# Reshaping a helical minibinder against flavodoxin

A glycine sits in the middle of an acidic loop on this actinomycete flavodoxin, with no side chain to cover its backbone. Next to it, the target's last helix presents alanines and another glycine. Together they form much of the site for an 80-residue minibinder.

Target sequence: MASYTLLLVHHTPSPGVESLREAMVEALGQEGLEDISVNCVPALGATASHVLEADAICLLTPANIGYMAGALKHFFDQIYYPCLDATKSVPYGVVVHGNDDTTGAVKSIEKIAGALQWKQSQPAVEIIGDVGASEREQAGDAAAGVAASLLI

Starting binder: DDDDDDDEIKEELKKAKRIFLVIAIQAKALLQQIKAHGGGDDEEAKRMIEALEKLIDILEKAIEIVEELEEELEEAKEKQ

Computed backbone of the complex, before any changes:
């Protein structure tokens, strides 16, 4: 039935980031994306097998003191060598939430994804502060955009 | 059997609707990124926002037309 798999790797320690995860999953289920199967996995439980099976990847993390969450860094540490030569050009998207500054988290993710030779399909979405309807829409549109790139 | 022609038209309508939906999804993603990046004073960003909003509107109207045609085809099929 589904022709493609999108992996959403997330660390959602707060209600705000969890709300963004929910919006991303909701947007990935919209009309037009029926051929996309979504595999939503917490960062601490995501494996190289999940990455190797994915046609596209979305990453969701808070910005923790200028860096990605430790759970997401752990994910990268676990999958780096198994996926290094096998996932070249995999499209990915990033959503980062913070109270102040998200640029360090974005830069650290882009450095590792760049070393893996993943293809960034659009700029990282950086959300600062409270999470309302507009922020949920930004996260959802980013995830849906990554998924839609598989269908064109 | 004339049902083959109806099935072909139905499949082409599904394909067209899918294309419009997917392009609209990508246009919305780009629009959100430009709005988040722009300060509202960049003339190039304003023109891109306006163009994307028009594109999305056109796509949504095209989707509505396809849906109306799908309904008309289904109604004609039920009356046979």
């Amino acid at each position: 039935m589904a022709s493609y798999t999108l992996l959403l790797v997330h660390h959602t320690p707060s209600p705000g980031v969890e709300s963004l995860r929910e919006a991303m999953v909701e947007a990935l289920g919209q009309e037009g994306l029926e051929d996309i199967s979504v595999n939503c996995v917490p960062a601490l439980g995501a494996t190289a097998s999940h990455v190797l099976e994915a046609d596209a990847i979305c990453l969701l993390t808070p910005a923790n003191i200028g860096y990605m969450a430790g759970a997401l860094k752990h994910f990268f540490d676990q999958i780096y060598y198994p996926c290094l030569d096998a996932t070249k050009s995999v499209p990915y998207g990033v959503v980062v939430h913070g109270n102040d500054d998200t640029t360090g988290a974005v830069k650290s993710i882009e450095k590792i994804a760049g070393a893996l030779q993943w293809k960034q399909s659009q700029p990282a979405v950086e959300i600062i502060g409270d999470v309302g309807a507009s922020e949920r829409e930004q996260a959802g549109d980013a995830a849906a955009g990554v998924a839609a790139s598989l269908l064109i | 059997d004339d049902d083959d022609d109806d099935d072909e038209i139905k499949e082409e309508l599904k394909k067209a609707k899918r294309i419009f939906l997917v392009i609209a999804i990508q246009a919305k993603a780009l629009l959100q990124q430009i709005k988040a990046h722009g300060g509202g004073d960049d003339e190039e960003a304003k023109r891109m926002i306006e163009a994307l909003e028009k594109l999305i509107d056109i796509l949504e109207k095209a989707i509505e037309i396809v849906e109306e045609l799908e309904e008309e085809l289904e109604e004609a099929k039920e009356k046979q």

All structures and binding effects here come from computation, not experiment. Each candidate was built from the best design so far, called the reference, and its substitutions were kept only if it improved on that design.

## K17V, L21F and I25M

The binder's first helix supplied all three positions. K17 formed a salt bridge with target E31, L21 lay against target E31 and G32, and I25 nestled among target Q30, L33, A144 and A148. The candidate was predicted to bind far less avidly than the reference. It had no reliable pose, though a lost charge pair and crowding by phenylalanine are plausible causes.

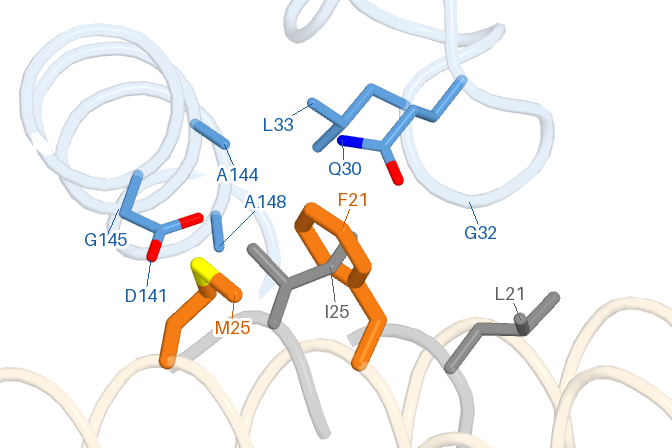
Binder I25M and L21F, with old side chains gray, new ones orange, and target residues including G32, L33 and A144 blue. The close-ups each come from a single predicted structure, whose polar contacts are dashed; the text follows the consensus of the predictions, so the two can differ.

## K28Y, A29P and Q32I

Further along that helix, K28 grazed target D141, and A29 grazed target Q122, D141 and G145. Binder Q32 leaned on target Q138 and hydrogen-bonded to D141. According to the prediction, this candidate bound far worse. No convincing complex emerged, perhaps because proline disrupts helices or because isoleucine's side chain cannot hydrogen-bond.

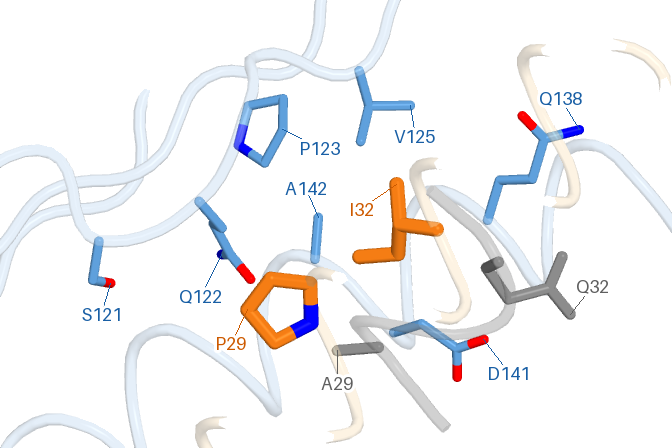
Binder Q32I and A29P near target Q122, Q138 and D141.

## K17N and V22M

Binder K17 paired with target E31, while binder V22 rested on target L151. Predicted affinity fell steeply. The binder could not be placed with confidence, leaving it unclear whether the missing charge or the longer methionine mattered more.

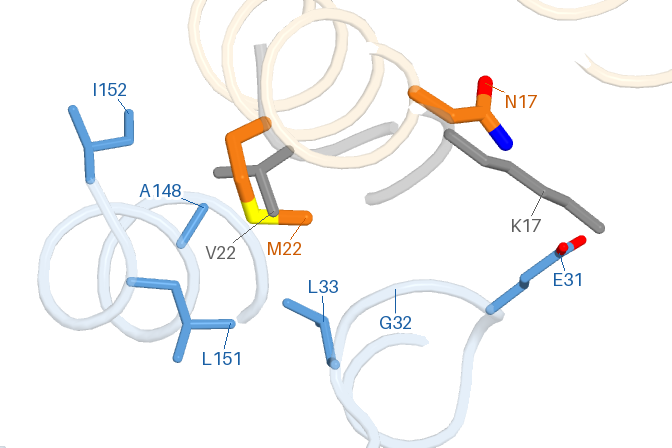
Binder V22M and K17N near target E31 and L151.

## I25V and Q33T

Binder I25 spanned the target's loop and helix, and binder Q33 hydrogen-bonded to target Q122 while touching P123. The candidate's computed affinity sank far below the reference's. There was no dependable pose, but the shorter side chains may have fallen short of their partners.

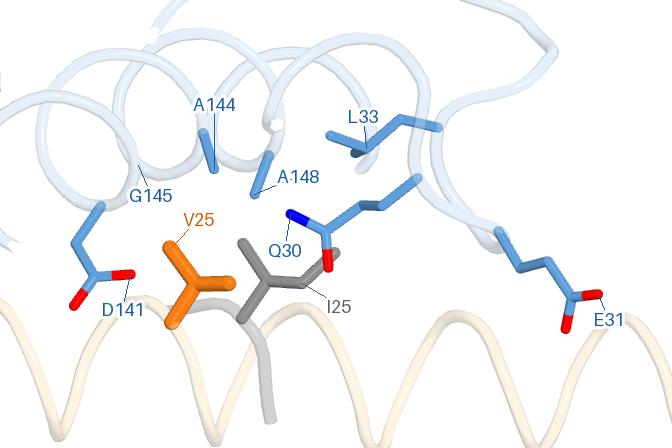
Binder I25V among target Q30, L33, A144 and A148.

## R18Q, I25H and A36D

Binder R18 formed a salt bridge with target D35, I25 covered the patch around target L33 and A144, and A36 brushed target Q138. With these substitutions in place, the binder was predicted to underperform badly.

The binder moved. Its Q18 hydrogen-bonded to target D35 and touched L151, its D36 grazed target P123, and its H25 lay against target D141, A144 and G145, away from L33. A polar ring probably suited the greasy patch poorly, although that substitution was not isolated.

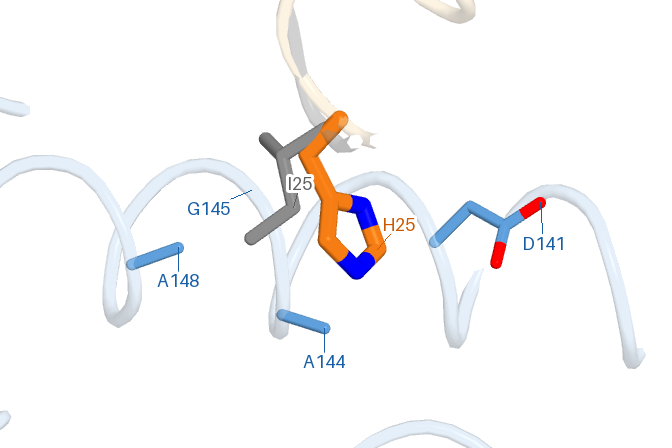
Binder I25H near target D141, A144 and G145, with the old binder laid onto the new pose.

## A29E and E67P

Binder A29 lightly touched target Q122, D141 and G145, while E67, on the binder's second helix, sat near the like-charged target E31. This candidate was expected to bind far less avidly. No trustworthy pose resulted. Glutamate may have been repelled by target D141, and proline may have distorted the second helix.

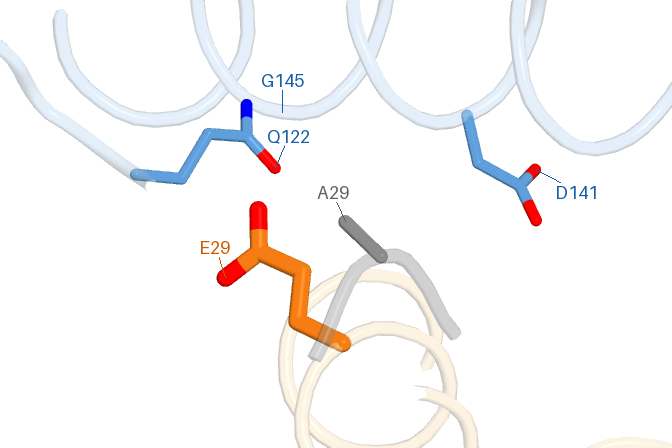
Binder A29E near target Q122, D141 and G145.

## R18V and Q33L

Both original binder residues had polar partners: target D35 for R18 and target Q122 for Q33. The prediction had this candidate binding worse than the reference. In a shifted pose, V18 met target L151, which binder V22 no longer reached, and the new leucine found no steady partner. Binder K14 picked up target D35, apparently without making up for the lost polar contacts.

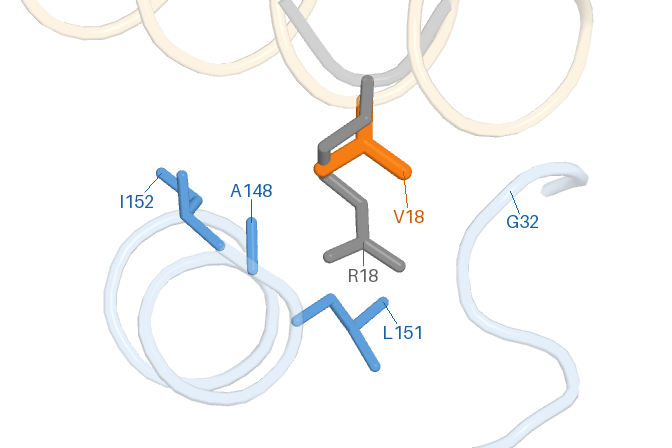
Binder R18V near target G32 and L151, with the old binder laid onto the new pose.

## R18Q and H37K

Binder R18 was paired with target D35, whereas binder H37 had no lasting contact. Predicted affinity went up, and this candidate became the reference. Q18 hydrogen-bonded to the backbone of target G32, while K37 remained uninvolved. That suggests a compact amide suited the loop, though a contribution from K37 cannot be excluded.

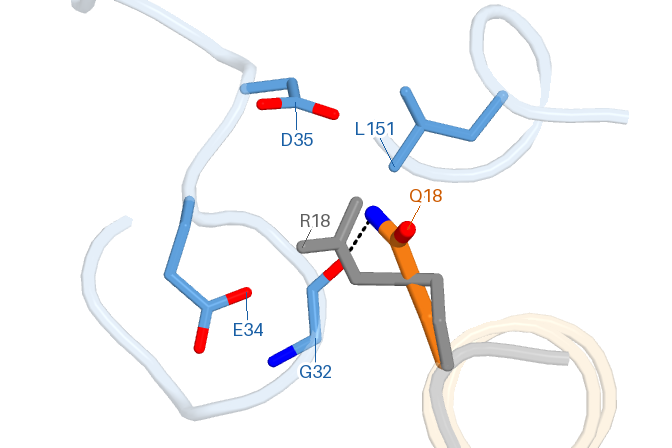
Binder R18Q beside target G32, E34 and D35.

## K17R and Q18L

Binder K17 still paired with target E31, and Q18 now held the backbone of target G32. The candidate's modelled affinity dropped below the reference's. The binder shifted, with R17 bonding to the backbone of target E31 and L18 settling on target L151. As with valine earlier, a hydrophobic residue at 18 may have drawn the helix out of position, since binder L21 again lost target E31 and G32.

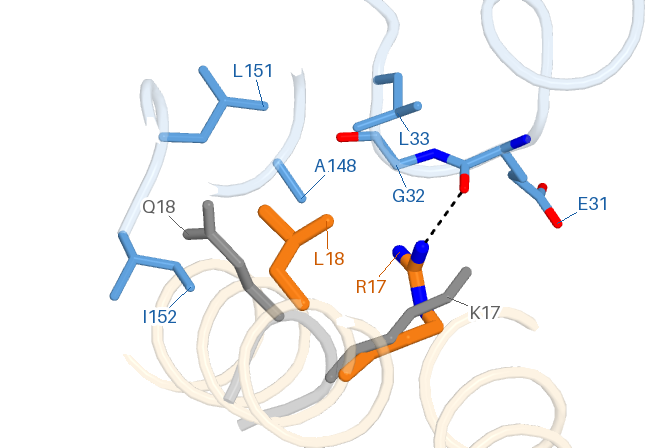
Binder Q18L and K17R near target E31, G32 and L151, with the old binder laid onto the new pose.

## L21Q

Binder L21 lay across target E31 and G32. With L21Q in place, the binder was predicted to outperform the reference, and the substitution was carried forward. Glutamine kept those contacts and added a hydrogen bond to the backbone of target G32. Satisfying that polar backbone probably outweighed the loss of the salt bridge between binder K17 and target E31.

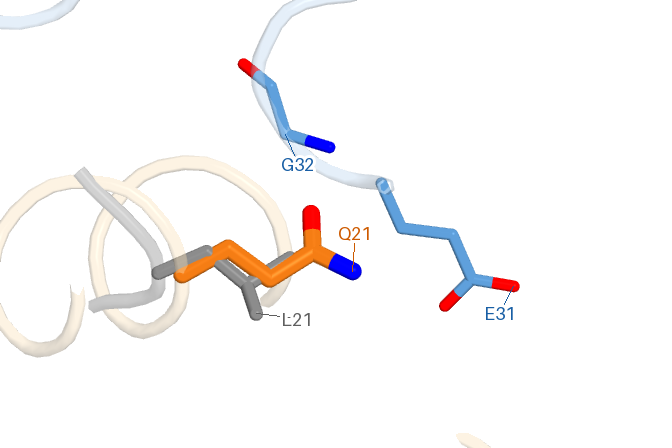
Binder L21Q against target E31 and G32.

## K15R

Binder K15 had no regular partner on the target. The arginine version was expected to bind about as avidly as the reference. It made no steady contact either and preserved the charge, which likely explains the tie.

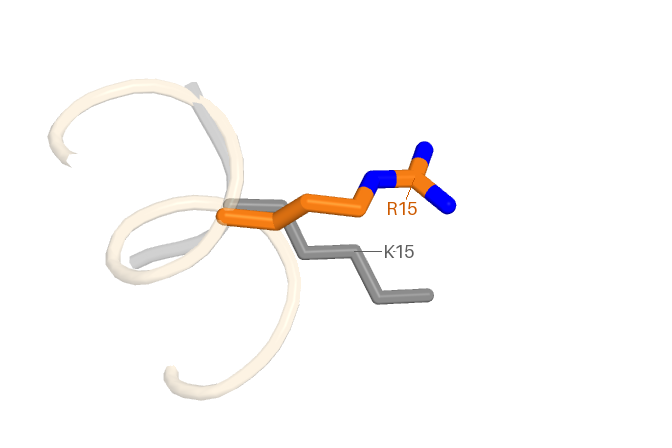
Binder K15R, with no target residue close enough to draw.

## E67R

Binder E67 placed a negative charge near target E31. According to the prediction, reversing it made little difference to binding. R67 did form a salt bridge with target E31, but surface ion pairs often gain little over contact with water, which may have applied here.

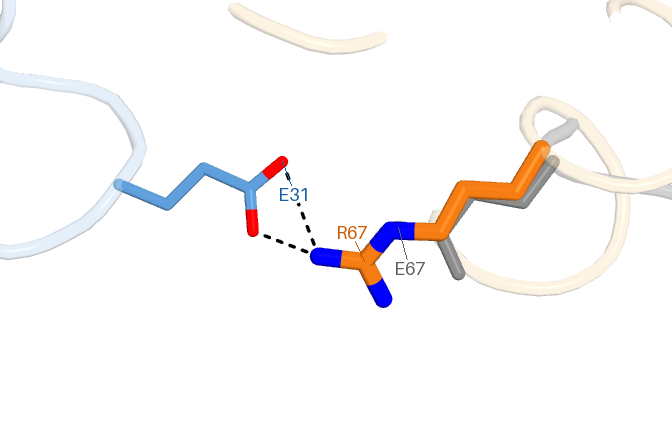
Binder E67R beside target E31.

## Q18K

In the current reference, binder Q18 hydrogen-bonded to target D35 as well as the G32 backbone. Predicted affinity came out essentially flat. Lysine lay against target G32 and formed a salt bridge with D35, apparently an even trade.

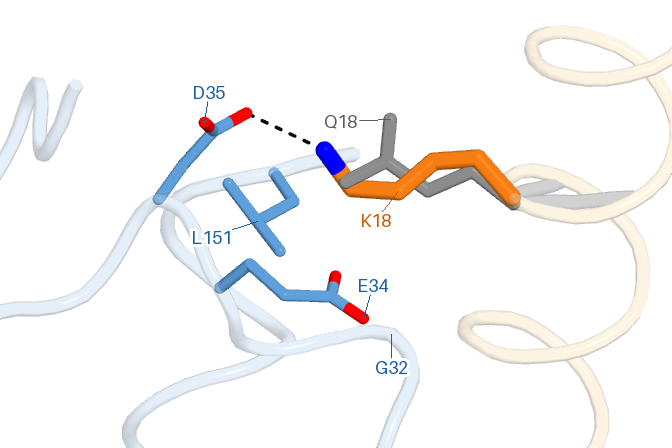
Binder Q18K near target G32 and D35.

## Q18E, I25S and E67R

Binder Q18 engaged target G32 and D35, I25 covered the hydrophobic patch, and E67 neighboured target E31. The candidate's computed affinity plunged far below the reference's. No pose was credible. Since E67R alone had been neutral, suspicion falls on an acid facing the acidic loop and a small serine leaving the patch uncovered.

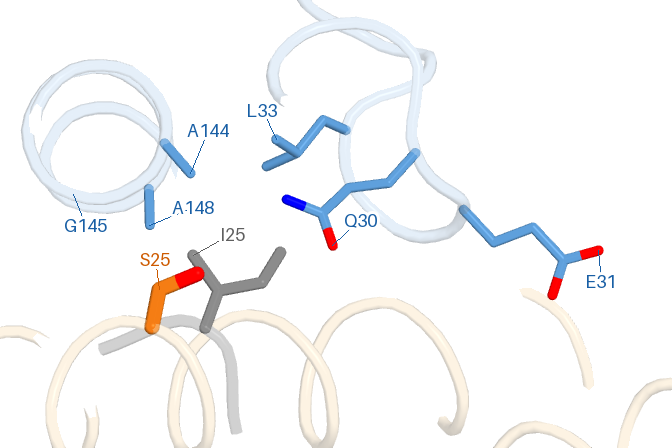
Binder I25S among target Q30, L33, A144 and A148.

## K28M

Binder K28 only skimmed target D141. With methionine there, the binder was predicted to underperform by a wide margin. M28 still skimmed that residue, while binder Q32 exchanged target Q138 for E137, and binder V22 and Q26 gained contacts. These changes do not explain the drop. Positive charge near this acidic surface may have mattered even without close contact.

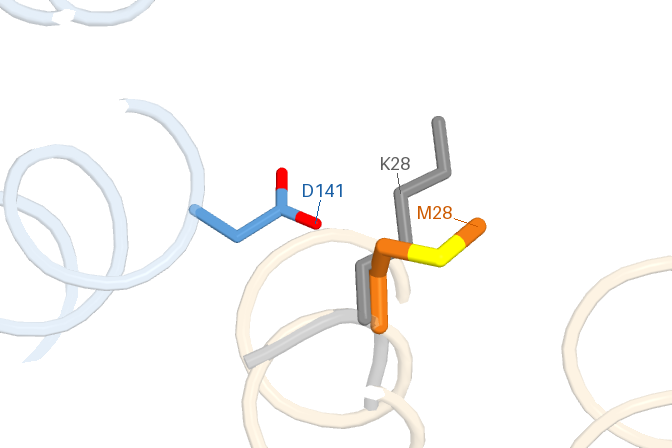
Binder K28M beside target D141.

## D1S, Q26L and K28R

Binder D1, in the terminal loop, had no stable contact. Q26 rested on target A148, and K28 grazed target D141. This candidate was expected to bind more avidly, and it became the reference.

L26 spread over target G145, A148 and I152, R28 hydrogen-bonded to target Q30, and binder V22 gained target A148. S1 stayed uninvolved. Broader nonpolar coverage and a longer positive side chain could both have helped, but their effects were not separated.

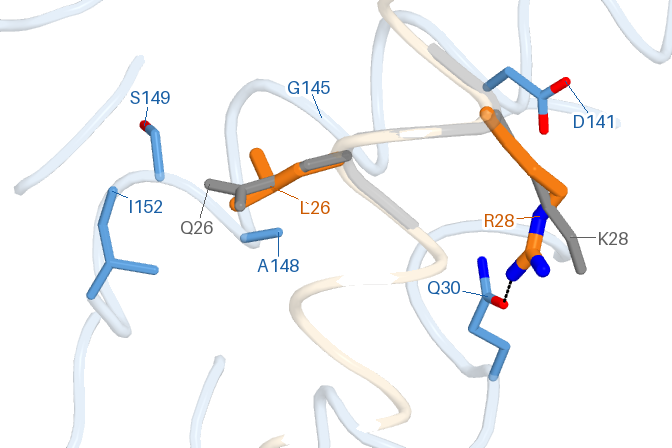
Binder Q26L and K28R near target Q30, G145, A148 and I152.

## Q32S

Binder Q32 touched target Q138 and hydrogen-bonded to D141. The prediction put the serine candidate roughly on a par with the reference. Serine gave up target Q138 but kept the bond to D141, suggesting that glutamine's extra length was dispensable.

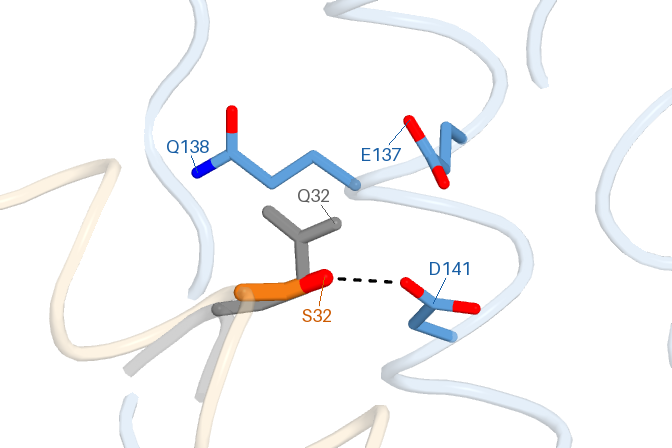
Binder Q32S near target E137, Q138 and D141.

## A29Q and Q33T

Binder A29 just reached target Q122, D141 and G145, while binder Q33 bonded to target Q122 and touched P123. Predicted affinity was about unchanged. Q29 made fuller contact with alanine's neighbours, and T33 retained only target P123. A gain may have offset a loss, or neither mattered much.

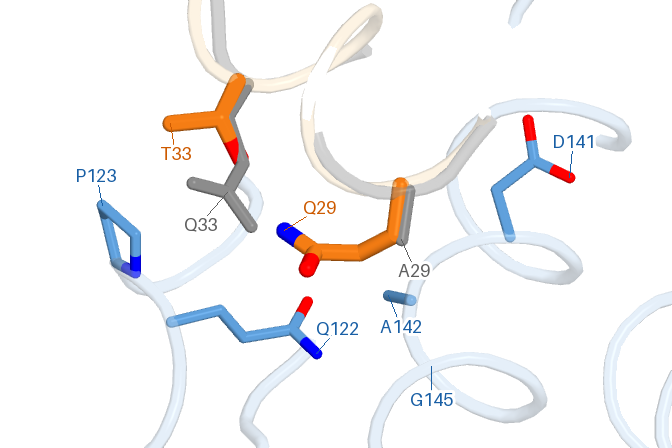
Binder A29Q and Q33T near target Q122, P123 and D141.

## Q18L, Q21R and I25D

Binder Q18 and Q21 both hydrogen-bonded to the target's acidic loop, and I25 occupied the adjoining hydrophobic patch. The candidate's modelled affinity fell far below the reference's. No reliable complex formed. Burying aspartate would probably be costly, as would removing both amides.

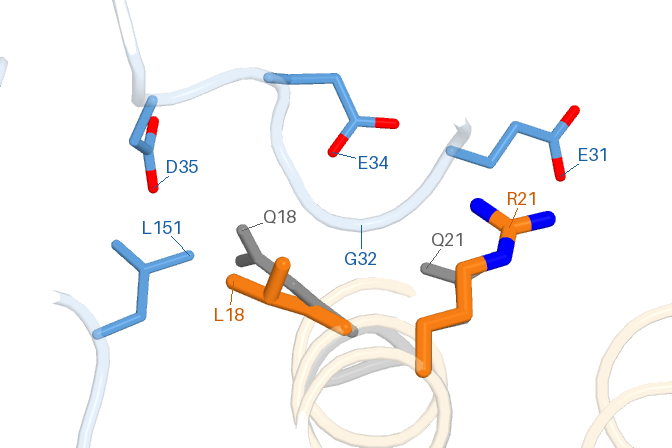
Binder Q18L and Q21R near target E31, G32 and D35, with the variant laid onto the earlier design's pose.

## The resulting binder

The best design carried D1S, R18Q, L21Q, Q26L, K28R and H37K, and was predicted to bind far better than the start.

Final sequence: SDDDDDDEIKEELKKAKQIFQVIAILARALLQQIKAKGGGDDEEAKRMIEALEKLIDILEKAIEIVEELEEELEEAKEKQ

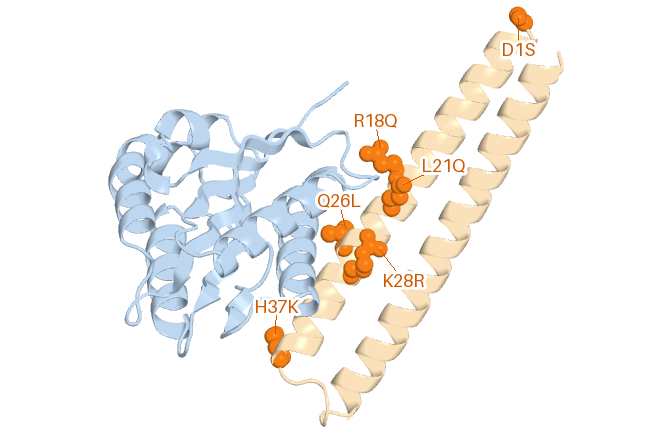
The final complex, with the target pale blue, the binder pale orange and substituted side chains as orange spheres.

## What this target wants

The predictions favor a binder helix that is polar opposite the acidic loop and hydrophobic opposite the target's small helical residues. Glutamines at binder positions 18 and 21 reach the backbone of target G32, and lysine also serves at 18. Binder V22, I25 and L26 cover target L33, A144, G145, A148, L151 and I152. Every candidate that replaced I25 fared far worse, although each carried other substitutions too.

Further along, the predictions favor a positive residue at binder position 28 and accept either glutamine or serine at 32 as a hydrogen-bond partner for target D141. They argue against removing the charge at 28 and, less certainly because the substitutions came in groups, against hydrophobic residues at 18, prolines within the helices, and new acids facing this already acidic site.